# Fitting a minibinder to an aldo/keto reductase

The surface this minibinder covers has an exposed β-strand at its centre, with a helix carrying charged side chains on one side and a tryptophan-rich loop on the other. It belongs to an aldo/keto reductase family protein from the Terrabacteria group, and the sequence used may be just one domain.

Target: MDHVSLGRTGVKVSPLCLGAMNFGAWANADHDDSIRTIHRALDAGINFIDTADVYSRGESEEIVGKALAGGRRDDVVLATKAHGSMGEDPNMRGNSRRWLVREVENSLRRLGTDHIDLYQIHRPDPDTHIDETLAALTDLIRGGGRKCGPSGPSGPRCRSSIPPQRTTSASWTRSNHWWNWPTMPG

Starting binder, 67 residues: VPFKNWLVYLYTVYDDDGEKMVQFSARRLDDFDDGPDYLSEPFPYSDDDDDSFEEVIRIAKEFLESL

Predicted starting complex, target first:
Amino acid sequence: MDHVSLGRTGVKVSPLCLGAMNFGAWANADHDDSIRTIHRALDAGINFIDTADVYSRGESEEIVGKALAGGRRDDVVLATKAHGSMGEDPNMRGNSRRWLVREVENSLRRLGTDHIDLYQIHRPDPDTHIDETLAALTDLIRGGGRKCGPSGPSGPRCRSSIPPQRTTSASWTRSNHWWNWPTMPG
Amino acid sequence: VPFKNWLVYLYTVYDDDGEKMVQFSARRLDDFDDGPDYLSEPFPYSDDDDDSFEEVIRIAKEFLESL
């Protein structure tokens, strides 16, 4: 299977991407069944998976995380998204810096990984100026430039690093299906 | 610089009887329009039938090559 460039990031992906929208209780509560589907896609040469925090209210990310555990994570270009409501608190949604910085950490925990290759804005947010959203995404890129090695002791500073820069740069240029919503620039 | 490559998304979907299916959508990597440029018919799929999954992958690859 030939690979293609993911925008202008230098990252190579399979032209086939596995969408994870229907993993989880909204459609399929059987985690093992979804994990088998993920593994078959990877074995067929797919290296690109797309999920979102809102898919089955975090369960899709947890299923993807389980499927990539045991050494598969490094072979996958992993995309996820934020915007949709994750709870009753009115602040657990949207595209504010406050929410995105917090929700990326929640996504990392659910996915069981220390990095996201592509972090996307799922939908436009009329209550947040685009400059705030873009600044937050830029800071997520810059904060992900260092990682603690698995073989050494890690200080609190290593744990505070944001995952790789690719997540933020790629997310605003590649995920703009929702970014190009009629009420948003670009 | 425009990007001319396509990305095909594979999704599990479920019919009215709850049986697992697979569906494709396609989007240009350099295109920022709303929605996918193409959406396939759903295809039957079974985890217990390796030929079923390989057939879905074959169809998806043929679709990609037709773009």
């Amino acid at each position: 299977m030939d690979h293609v460039s993911l925008g202008r990031t230098g990252v190579k992906v399979s032209p086939l991407c596995l969408g994870a929208m229907n993993f989880g209780a909204w459609a399929n509560a059987d985690h093992d069944d979804s994990i088998r589907t993920i593994h078959r896609a990877l074995d067929a040469g797919i290296n690109f998976i797309d999920t979102a925090d809102v898919y089955s209210r975090g369960e899709s990310e947890e299923i993807v995380g389980k499927a990539l555990a045991g050494g598969r994570r490094d072979d996958v270009v992993l995309a996820t998204k934020a915007h949709g409501s994750m709870g009753e608190d009115p602040n657990m949604r949207g595209n504010s810096r406050r929410w995105l910085v917090r929700e990326v950490e929640n996504s990392l925990r659910r996915l069981g990984t220390d990095h996201i290759d592509l972090y996307q804005i799922h939908r436009p947010d009329p209550d947040t100026h685009i400059d705030e959203t873009l600044a937050a995404l830029t800071d997520l890129i810059r904060g992900g430039g260092r990682k603690c090695g698995p073989s050494g002791p890690s200080g609190p500073r290593c744990r505070s690093s944001i995952p790789p820069q690719r997540t933020t740069s790629a997310s605003w240029t590649r995920s703009n299906h929702w970014w190009n919503w009629p009420t948003m620039p670009g | 610089v425009p990007f001319k490559n396509w990305l095909v998304y594979l999704y599990t979907v479920y019919d009215d009887d709850g049986e697992k299916m697979v569906q494709f959508s396609a989007r240009r990597l350099d295109d920022f329009d709303d929605g996918p440029d193409y959406l396939s018919e759903p295809f039957p799929y079974s985890d217990d039938d390796d030929d079923s999954f390989e057939e879905v992958i074959r169809i998806a690859k043929e679709f990609l090559e037709s773009l």

The binder's first strand pairs with the target's backbone from Pro15 to Gly19. Its helix lies against target Arg40, Ala41 and Ala44, while Lys20 and Asp47 of the binder meet the target's helix around Asp33, Arg36 and Thr37.

Every structure and binding effect described here is computed, and none is measured. A script chooses the mutations, always in the binder, and each candidate is compared with the baseline, the best design up to that point.

## Candidate 1: Phe3Pro, Phe32Ile, Asp33Gly

With Phe3Pro, Phe32Ile and Asp33Gly, the modelled interface improves. All three sit in loops. Position 3 stays clear of the target, Ile32 gains a faint touch on target Asn180, and Gly33 gives up the aspartate's glancing contacts with target His177 and Asn180. Such small changes do not explain the gain. All three mutations enter the baseline.

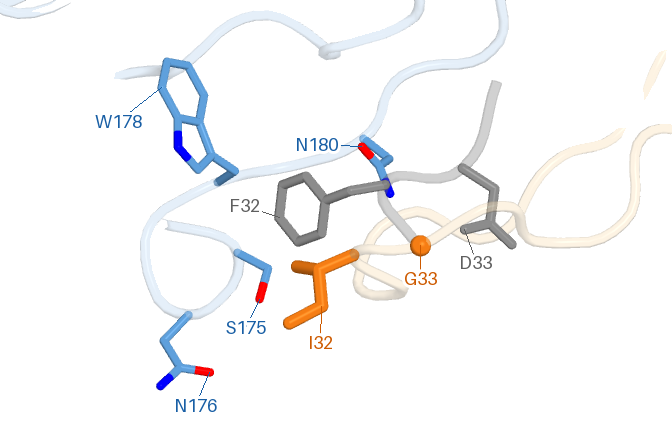
Phe32Ile and Asp33Gly near target Ser175, Trp178 and Asn180, with the old binder laid onto the new pose, old side chains in gray, new ones in orange and target residues in blue. Each close-up shows one of several predicted models, with close polar atoms joined by dashes; the description keeps to bonds found in a majority of the models.

## Candidate 2: Asn5Thr, Ile32Asp, Gly33Glu

Asn5Thr, Ile32Asp and Gly33Glu leave predicted binding essentially unchanged. Thr5 now rests against target Val4, and Glu33 forms a backbone hydrogen bond with target His177, while Asp32 loses touch with Asn180. The binder also moves, giving up contacts with target Leu16, Trp181 and Pro182. Gains and losses may cancel, and the baseline stays.

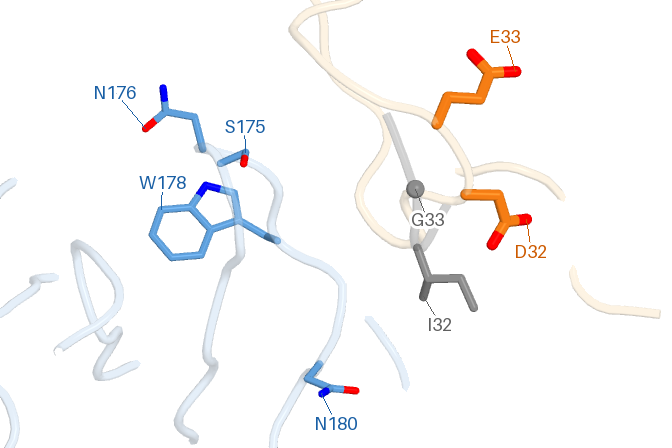
Ile32Asp and Gly33Glu beside target Ser175, Asn176, Trp178 and Asn180.

## Candidate 3: Leu10Ala, Arg27Asn, Asp47Ile

Combining Leu10Ala, Arg27Asn and Asp47Ile reduces predicted binding. Ala10 keeps the strand's backbone bonds to target Cys17 and Gly19, and Asn27 trades contact with target Pro182 for a hydrogen bond to Asn180. Ile47 lies against the target's helix but cannot make the aspartate's salt bridge to Arg36.

The binder settles differently, and its Val8 loses a backbone bond to target Pro15. Any of these changes could contribute, and none is kept.

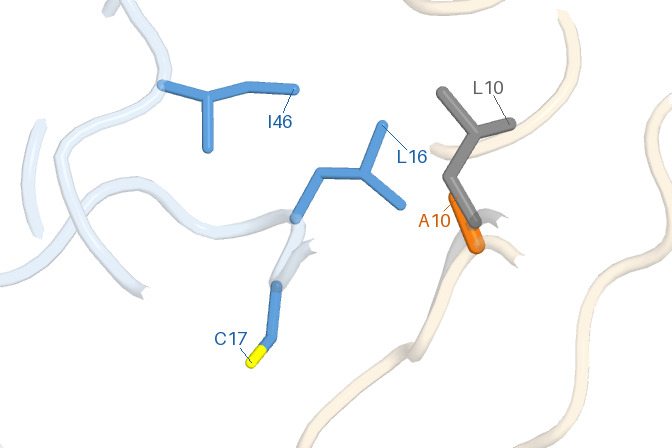
Leu10Ala with target Leu16, Cys17 and Ile46.

## Candidate 4: Tyr9Trp, Tyr45His

After Tyr9Trp and Tyr45His, the modelled interface is about as good as before. Tyr9, on the pairing strand, touches target Cys17, Asp50, Trp181, Pro182 and Met184. Tryptophan retains Cys17 and Pro182 and hydrogen-bonds to the target's Asp50. His45 loses the tyrosine's hydrogen bond to target Thr37 and only grazes Arg40. The baseline holds.

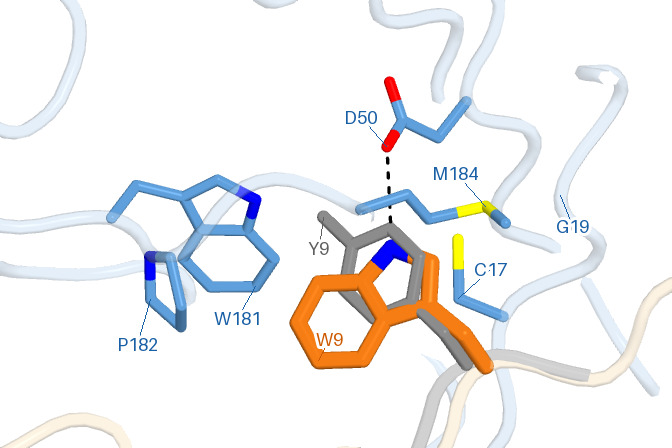
Tyr9Trp among target Cys17, Asp50, Trp181, Pro182 and Met184.

## Candidate 5: Tyr14Phe, Leu29Met

Tyr14Phe with Leu29Met makes no real difference to predicted binding, so neither is adopted. Phe14 still lies against target Ala27 and Asn28 but lacks the hydroxyl that bonded to Asn28. Met29 only brushes target Trp181, and the repositioned binder loses other contacts with that loop. The hydrogen bond to Asn28 looks dispensable.

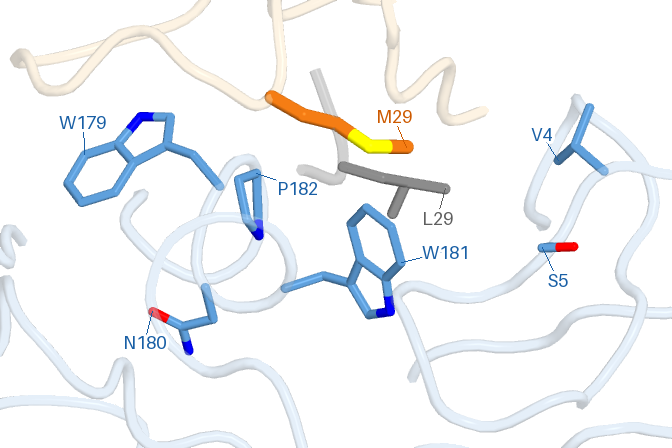
Leu29Met near target Trp179, Asn180, Trp181 and Pro182.

## Candidate 6: Lys20His, Arg27Met, Arg28Val

The modelled interface deteriorates with Lys20His, Arg27Met and Arg28Val, all on the binder's second strand. Lys20's salt bridge to target Asp33 becomes a histidine hydrogen bond. Met27 and Val28 lose the arginines' contacts with target Pro182 and Asn180, and the binder moves.

Histidine is shorter than lysine and mostly uncharged, so a poorer match to the aspartate is a plausible cause, though it is not tested alone. The set is dropped.

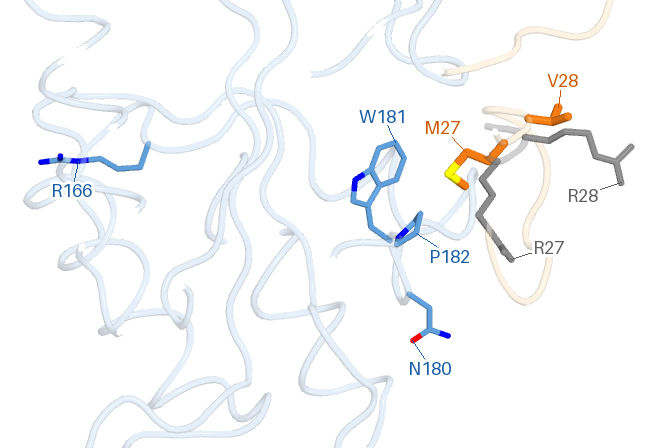
Arg27Met and Arg28Val with target Arg166, Asn180, Trp181 and Pro182.

## Candidate 7: Tyr9Lys, Tyr14Thr, Arg27Leu

Predicted binding holds steady under Tyr9Lys, Tyr14Thr and Arg27Leu. Lys9 lets go of the tryptophan-rich loop, but lies along target Cys17 and Gly19 and forms a salt bridge with target Asp50. Neither Thr14 nor Leu27 keeps a lasting contact. Either the new charge pair compensates or the lost contacts matter little. The baseline remains.

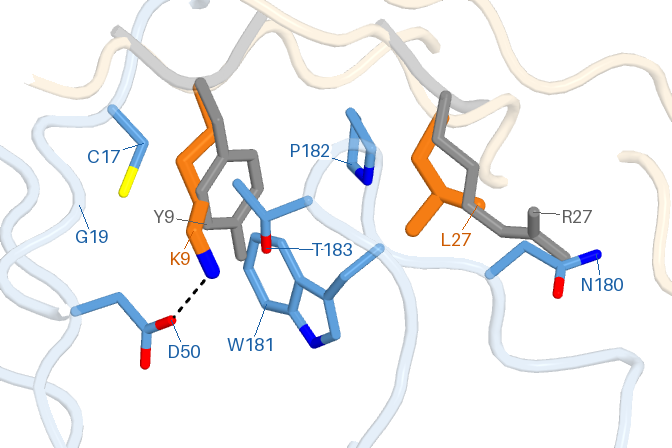
Tyr9Lys and Arg27Leu with target Cys17, Gly19, Asp50 and Pro182.

## Candidate 8: Tyr14Pro, Arg27Asn

Tyr14Pro and Arg27Asn give a binder expected to be neither stronger nor weaker, and are set aside. Pro14 has only fleeting contact with target Asn22 and Ala27, and Asn27 leaves target Pro182 to skim Trp179. In the adjusted pose, binder Asp47 gains a salt bridge to target Arg40. Since Arg27Asn is tolerated here, the other mutations in candidate 3 become likelier causes of that decline.

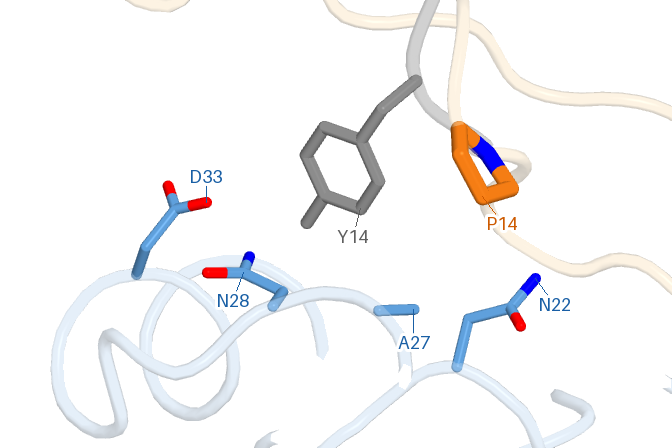
Tyr14Pro beside target Asn22, Ala27, Asn28 and Asp33.

## Candidate 9: Tyr14His, Asp31Ala

With Tyr14His and Asp31Ala, predicted binding is again unchanged, as is the baseline. His14 touches target Asn28 without the hydrogen bond or the Ala27 contact. Ala31 grazes target Asn180 just as the aspartate does. Position 14 has now accepted very different side chains, suggesting that it contributes little.

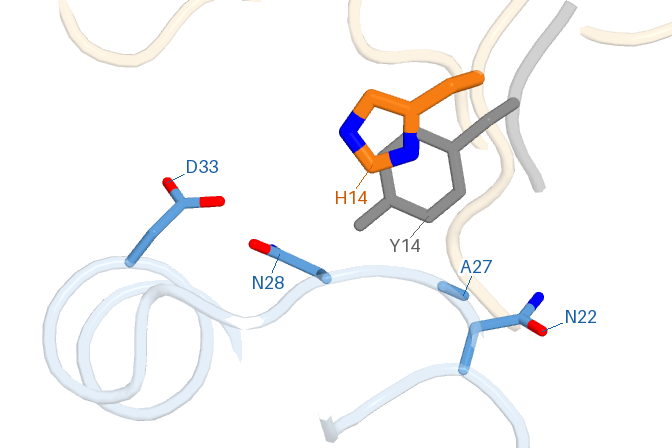
Tyr14His beside target Asn22, Ala27, Asn28 and Asp33.

## Candidate 10: Leu29Ile, Ile32Gln

Leu29Ile and Ile32Gln leave the modelled interface level with the baseline and are not retained. Position 29 switches from target Trp181 to Trp179, and Gln32 loses the light touch on Asn180. This loop of the target seems to offer interchangeable contacts, with no pocket that demands one particular shape.

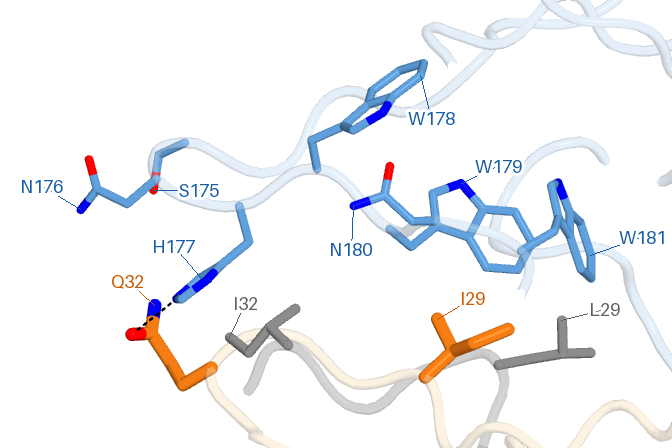
Leu29Ile and Ile32Gln along the target stretch from Ser175 to Trp181.

## Candidate 11: Leu7Phe, Leu10Phe, Asp48Gly

Leu7Phe, Leu10Phe and Asp48Gly are expected to make a weaker binder. Phe7 keeps target Pro15 and Phe48 but loses Trp181. Phe10 preserves the backbone pairing and adds contacts with target Cys17, Leu18 and Ile46, while Gly48 loses a marginal touch on target Arg40.

Binder Lys61 also parts from target Leu16. Bulky rings on the pairing strand may crowd the fit, but the contacts do not settle the cause. The mutations are discarded.

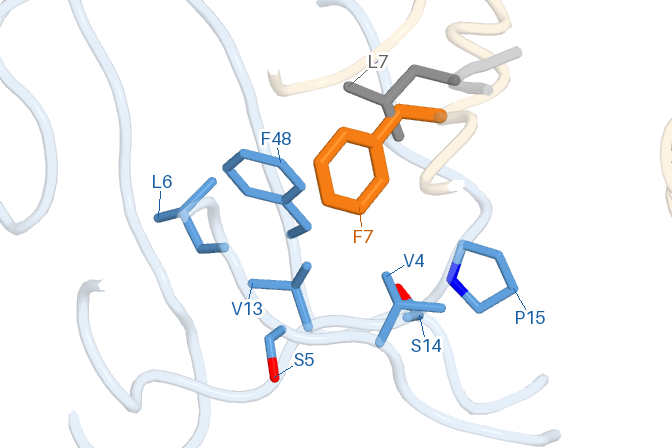
Leu7Phe near target Val4, Leu6, Pro15 and Phe48.

## Candidate 12: Tyr9Gly, Leu39Ala

Predicted binding is sharply reduced by Tyr9Gly and Leu39Ala, and both are rejected. Of the tyrosine's broad footprint, Gly9 retains only a trace of contact with target Cys17, and the binder changes position. Residue 39, on the third strand, has no stable target contact in either form.

Glycine is a poor strand former and may loosen the segment that pairs with the target. Shrinking Leu39 could also unsettle the binder's own fold.

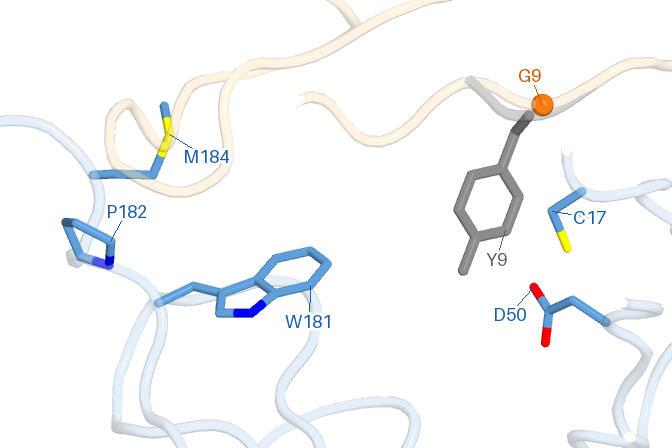
Tyr9Gly with target Cys17, Asp50, Trp181, Pro182 and Met184.

## Candidate 13: Tyr9Ile, Phe53Met

Tyr9Ile and Phe53Met improve the modelled interface by a large margin, and both join the baseline. Ile9 keeps only target Cys17, while Met53 covers target Arg40 and Ala41 as the phenylalanine does. Elsewhere, binder Thr12 reaches target Phe23 and Tyr45 rests on target Thr37. Binder Asp47 trades its Arg36 salt bridge for a hydrogen bond to Thr37.

Isoleucine, branched at its β-carbon, favors a strand conformation, and flexible methionine may fit the target's helix more comfortably than a ring. Either could account for the gain. The tyrosine's wide reach appears unnecessary, so candidate 12 probably suffers from more than lost contacts.

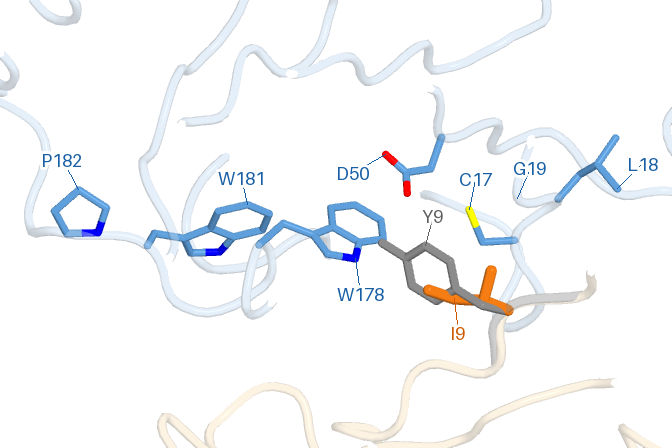
Tyr9Ile with target Cys17, Gly19, Asp50, Trp181 and Pro182.

## Candidate 14: Val13Glu, Asp47Val

Val13Glu with Asp47Val is expected to be a much weaker binder, and the pair is dropped. Position 13 only skims target Asn22 either way. Val47 keeps the contact with target Arg36 and the backbone bond to Arg40, but loses the hydrogen bond to Thr37. As the binder moves, its Lys20 also loses Thr37 and its Ile9 leaves target Cys17.

A hydrophobic residue may suit this polar patch poorly, even though it removes the repulsion from target Asp33. Replacing a strand-favoring valine with glutamate could add to the cost.

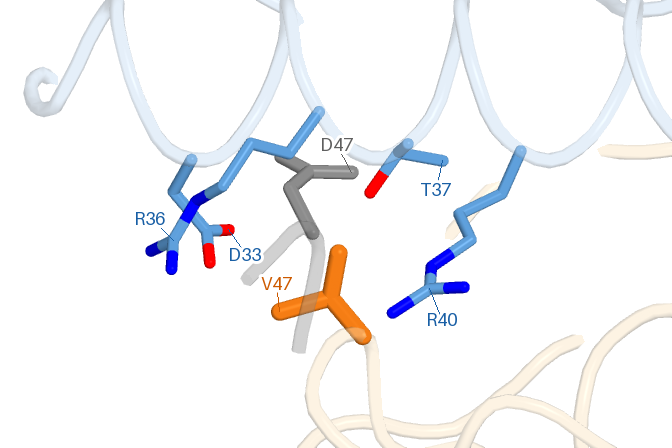
Asp47Val facing target Asp33, Arg36, Thr37 and Arg40.

## Candidate 15: Val13Ala, Tyr14Phe

With Val13Ala and Tyr14Phe, the modelled interface deteriorates, so the baseline stands. Ala13 brushes target Asn22 much as valine does. Phe14 stays against target Asn28 but loses the hydrogen bond and Ala27, and binder Tyr45 slips off target Thr37. Tyr14Phe is tolerated on the earlier baseline, which points tentatively to Val13 and a role in supporting the strand.

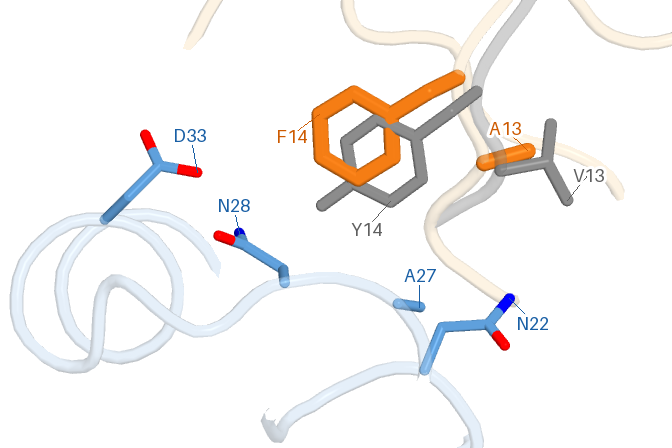
Val13Ala and Tyr14Phe near target Asn22, Ala27, Asn28 and Asp33.

## Candidate 16: Leu10His, Leu29Asn, Asp47Thr

Leu10His, Leu29Asn and Asp47Thr leave predicted binding about where it was, and are not carried forward. His10 touches target Gly19 and Met21, but the backbone bonds from binder positions 8 and 10 to Cys17 and Gly19 disappear. Asn29 leaves target Trp179, and Thr47 makes the same contacts as Val47.

In the new pose, binder Trp6 meets target Leu6, Cys17 and Phe48, which may compensate. The rearrangement makes it hard to tell whether threonine's polarity helps.

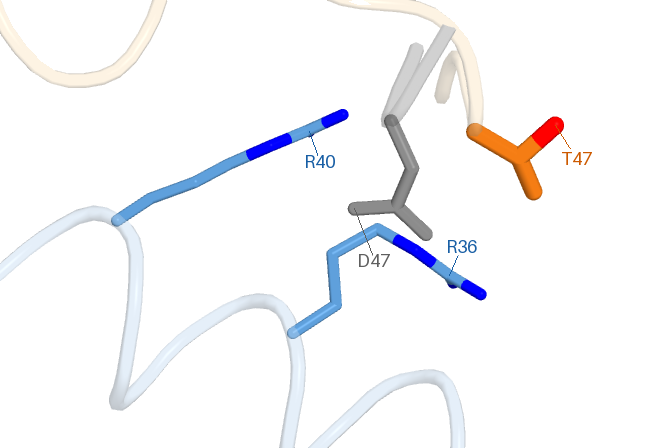
Asp47Thr with target Arg36 and Arg40, the old binder laid onto the new pose.

## Candidate 17: Gly35Pro, Lys61Leu

Predicted binding is improved by Gly35Pro and Lys61Leu, and both are kept. Lys61, on the binder's helix, touches target Leu16, whereas leucine reaches Met1 and Pro15 as well. The binder reseats itself, bringing its Leu10 against Leu16 while Ile9 and Thr12 release target Cys17 and Phe23.

Leucine is a natural match for this nonpolar patch. Position 35 stays away from the target, but proline may stiffen its loop, so the credit cannot be divided.

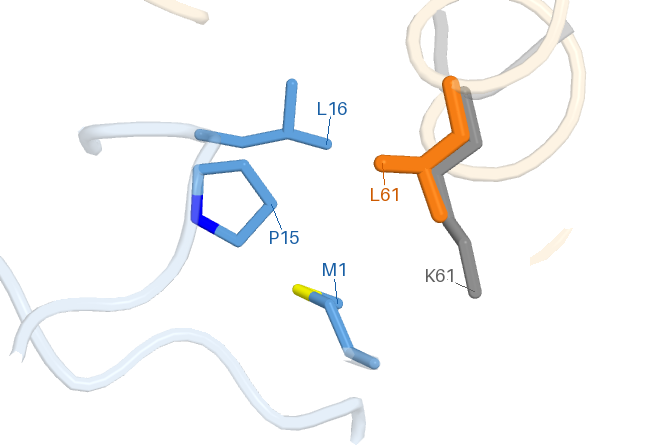
Lys61Leu against target Met1, Pro15 and Leu16.

## The resulting design

Candidate 17 is the best overall, with a confidently modelled interface and predicted binding far better than at the start. It carries Phe3Pro, Tyr9Ile, Phe32Ile, Asp33Gly, Gly35Pro, Phe53Met and Lys61Leu.

Final binder: VPPKNWLVILYTVYDDDGEKMVQFSARRLDDIGDPPDYLSEPFPYSDDDDDSMEEVIRIALEFLESL

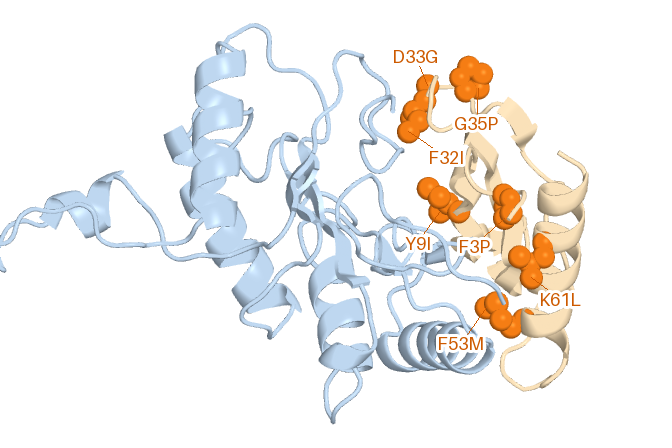
The whole final complex, with the target in pale blue, the binder in pale orange and side chains that differ from the start as orange spheres.

## What this target wants from a binder

The predictions favor a well-formed strand, with binder Val8 and Leu10 pairing to the backbone of target Cys17 and Gly19. Strand-forming side chains such as Ile9 and Val13 appear useful even with little target contact.

On the binder's helix, the favored face is nonpolar. Ile57, Ala60 and Leu61 gather around target Leu16, with Leu61 extending to Met1 and Pro15, while Met53 covers target Arg40 and Ala41. The charged side of the target's helix is best met with polar partners: binder Lys20 for target Asp33, Asp47 for Thr37, and Asp50 for Arg40. Binder positions 14, 29 and 32 seem forgiving.

The predictions argue against glycine at binder position 9, replacing Val13 or Lys20, phenylalanines at 7 and 10, and hydrophobic side chains at 47. Each of these appears only alongside other mutations, so the individual preferences remain inferences.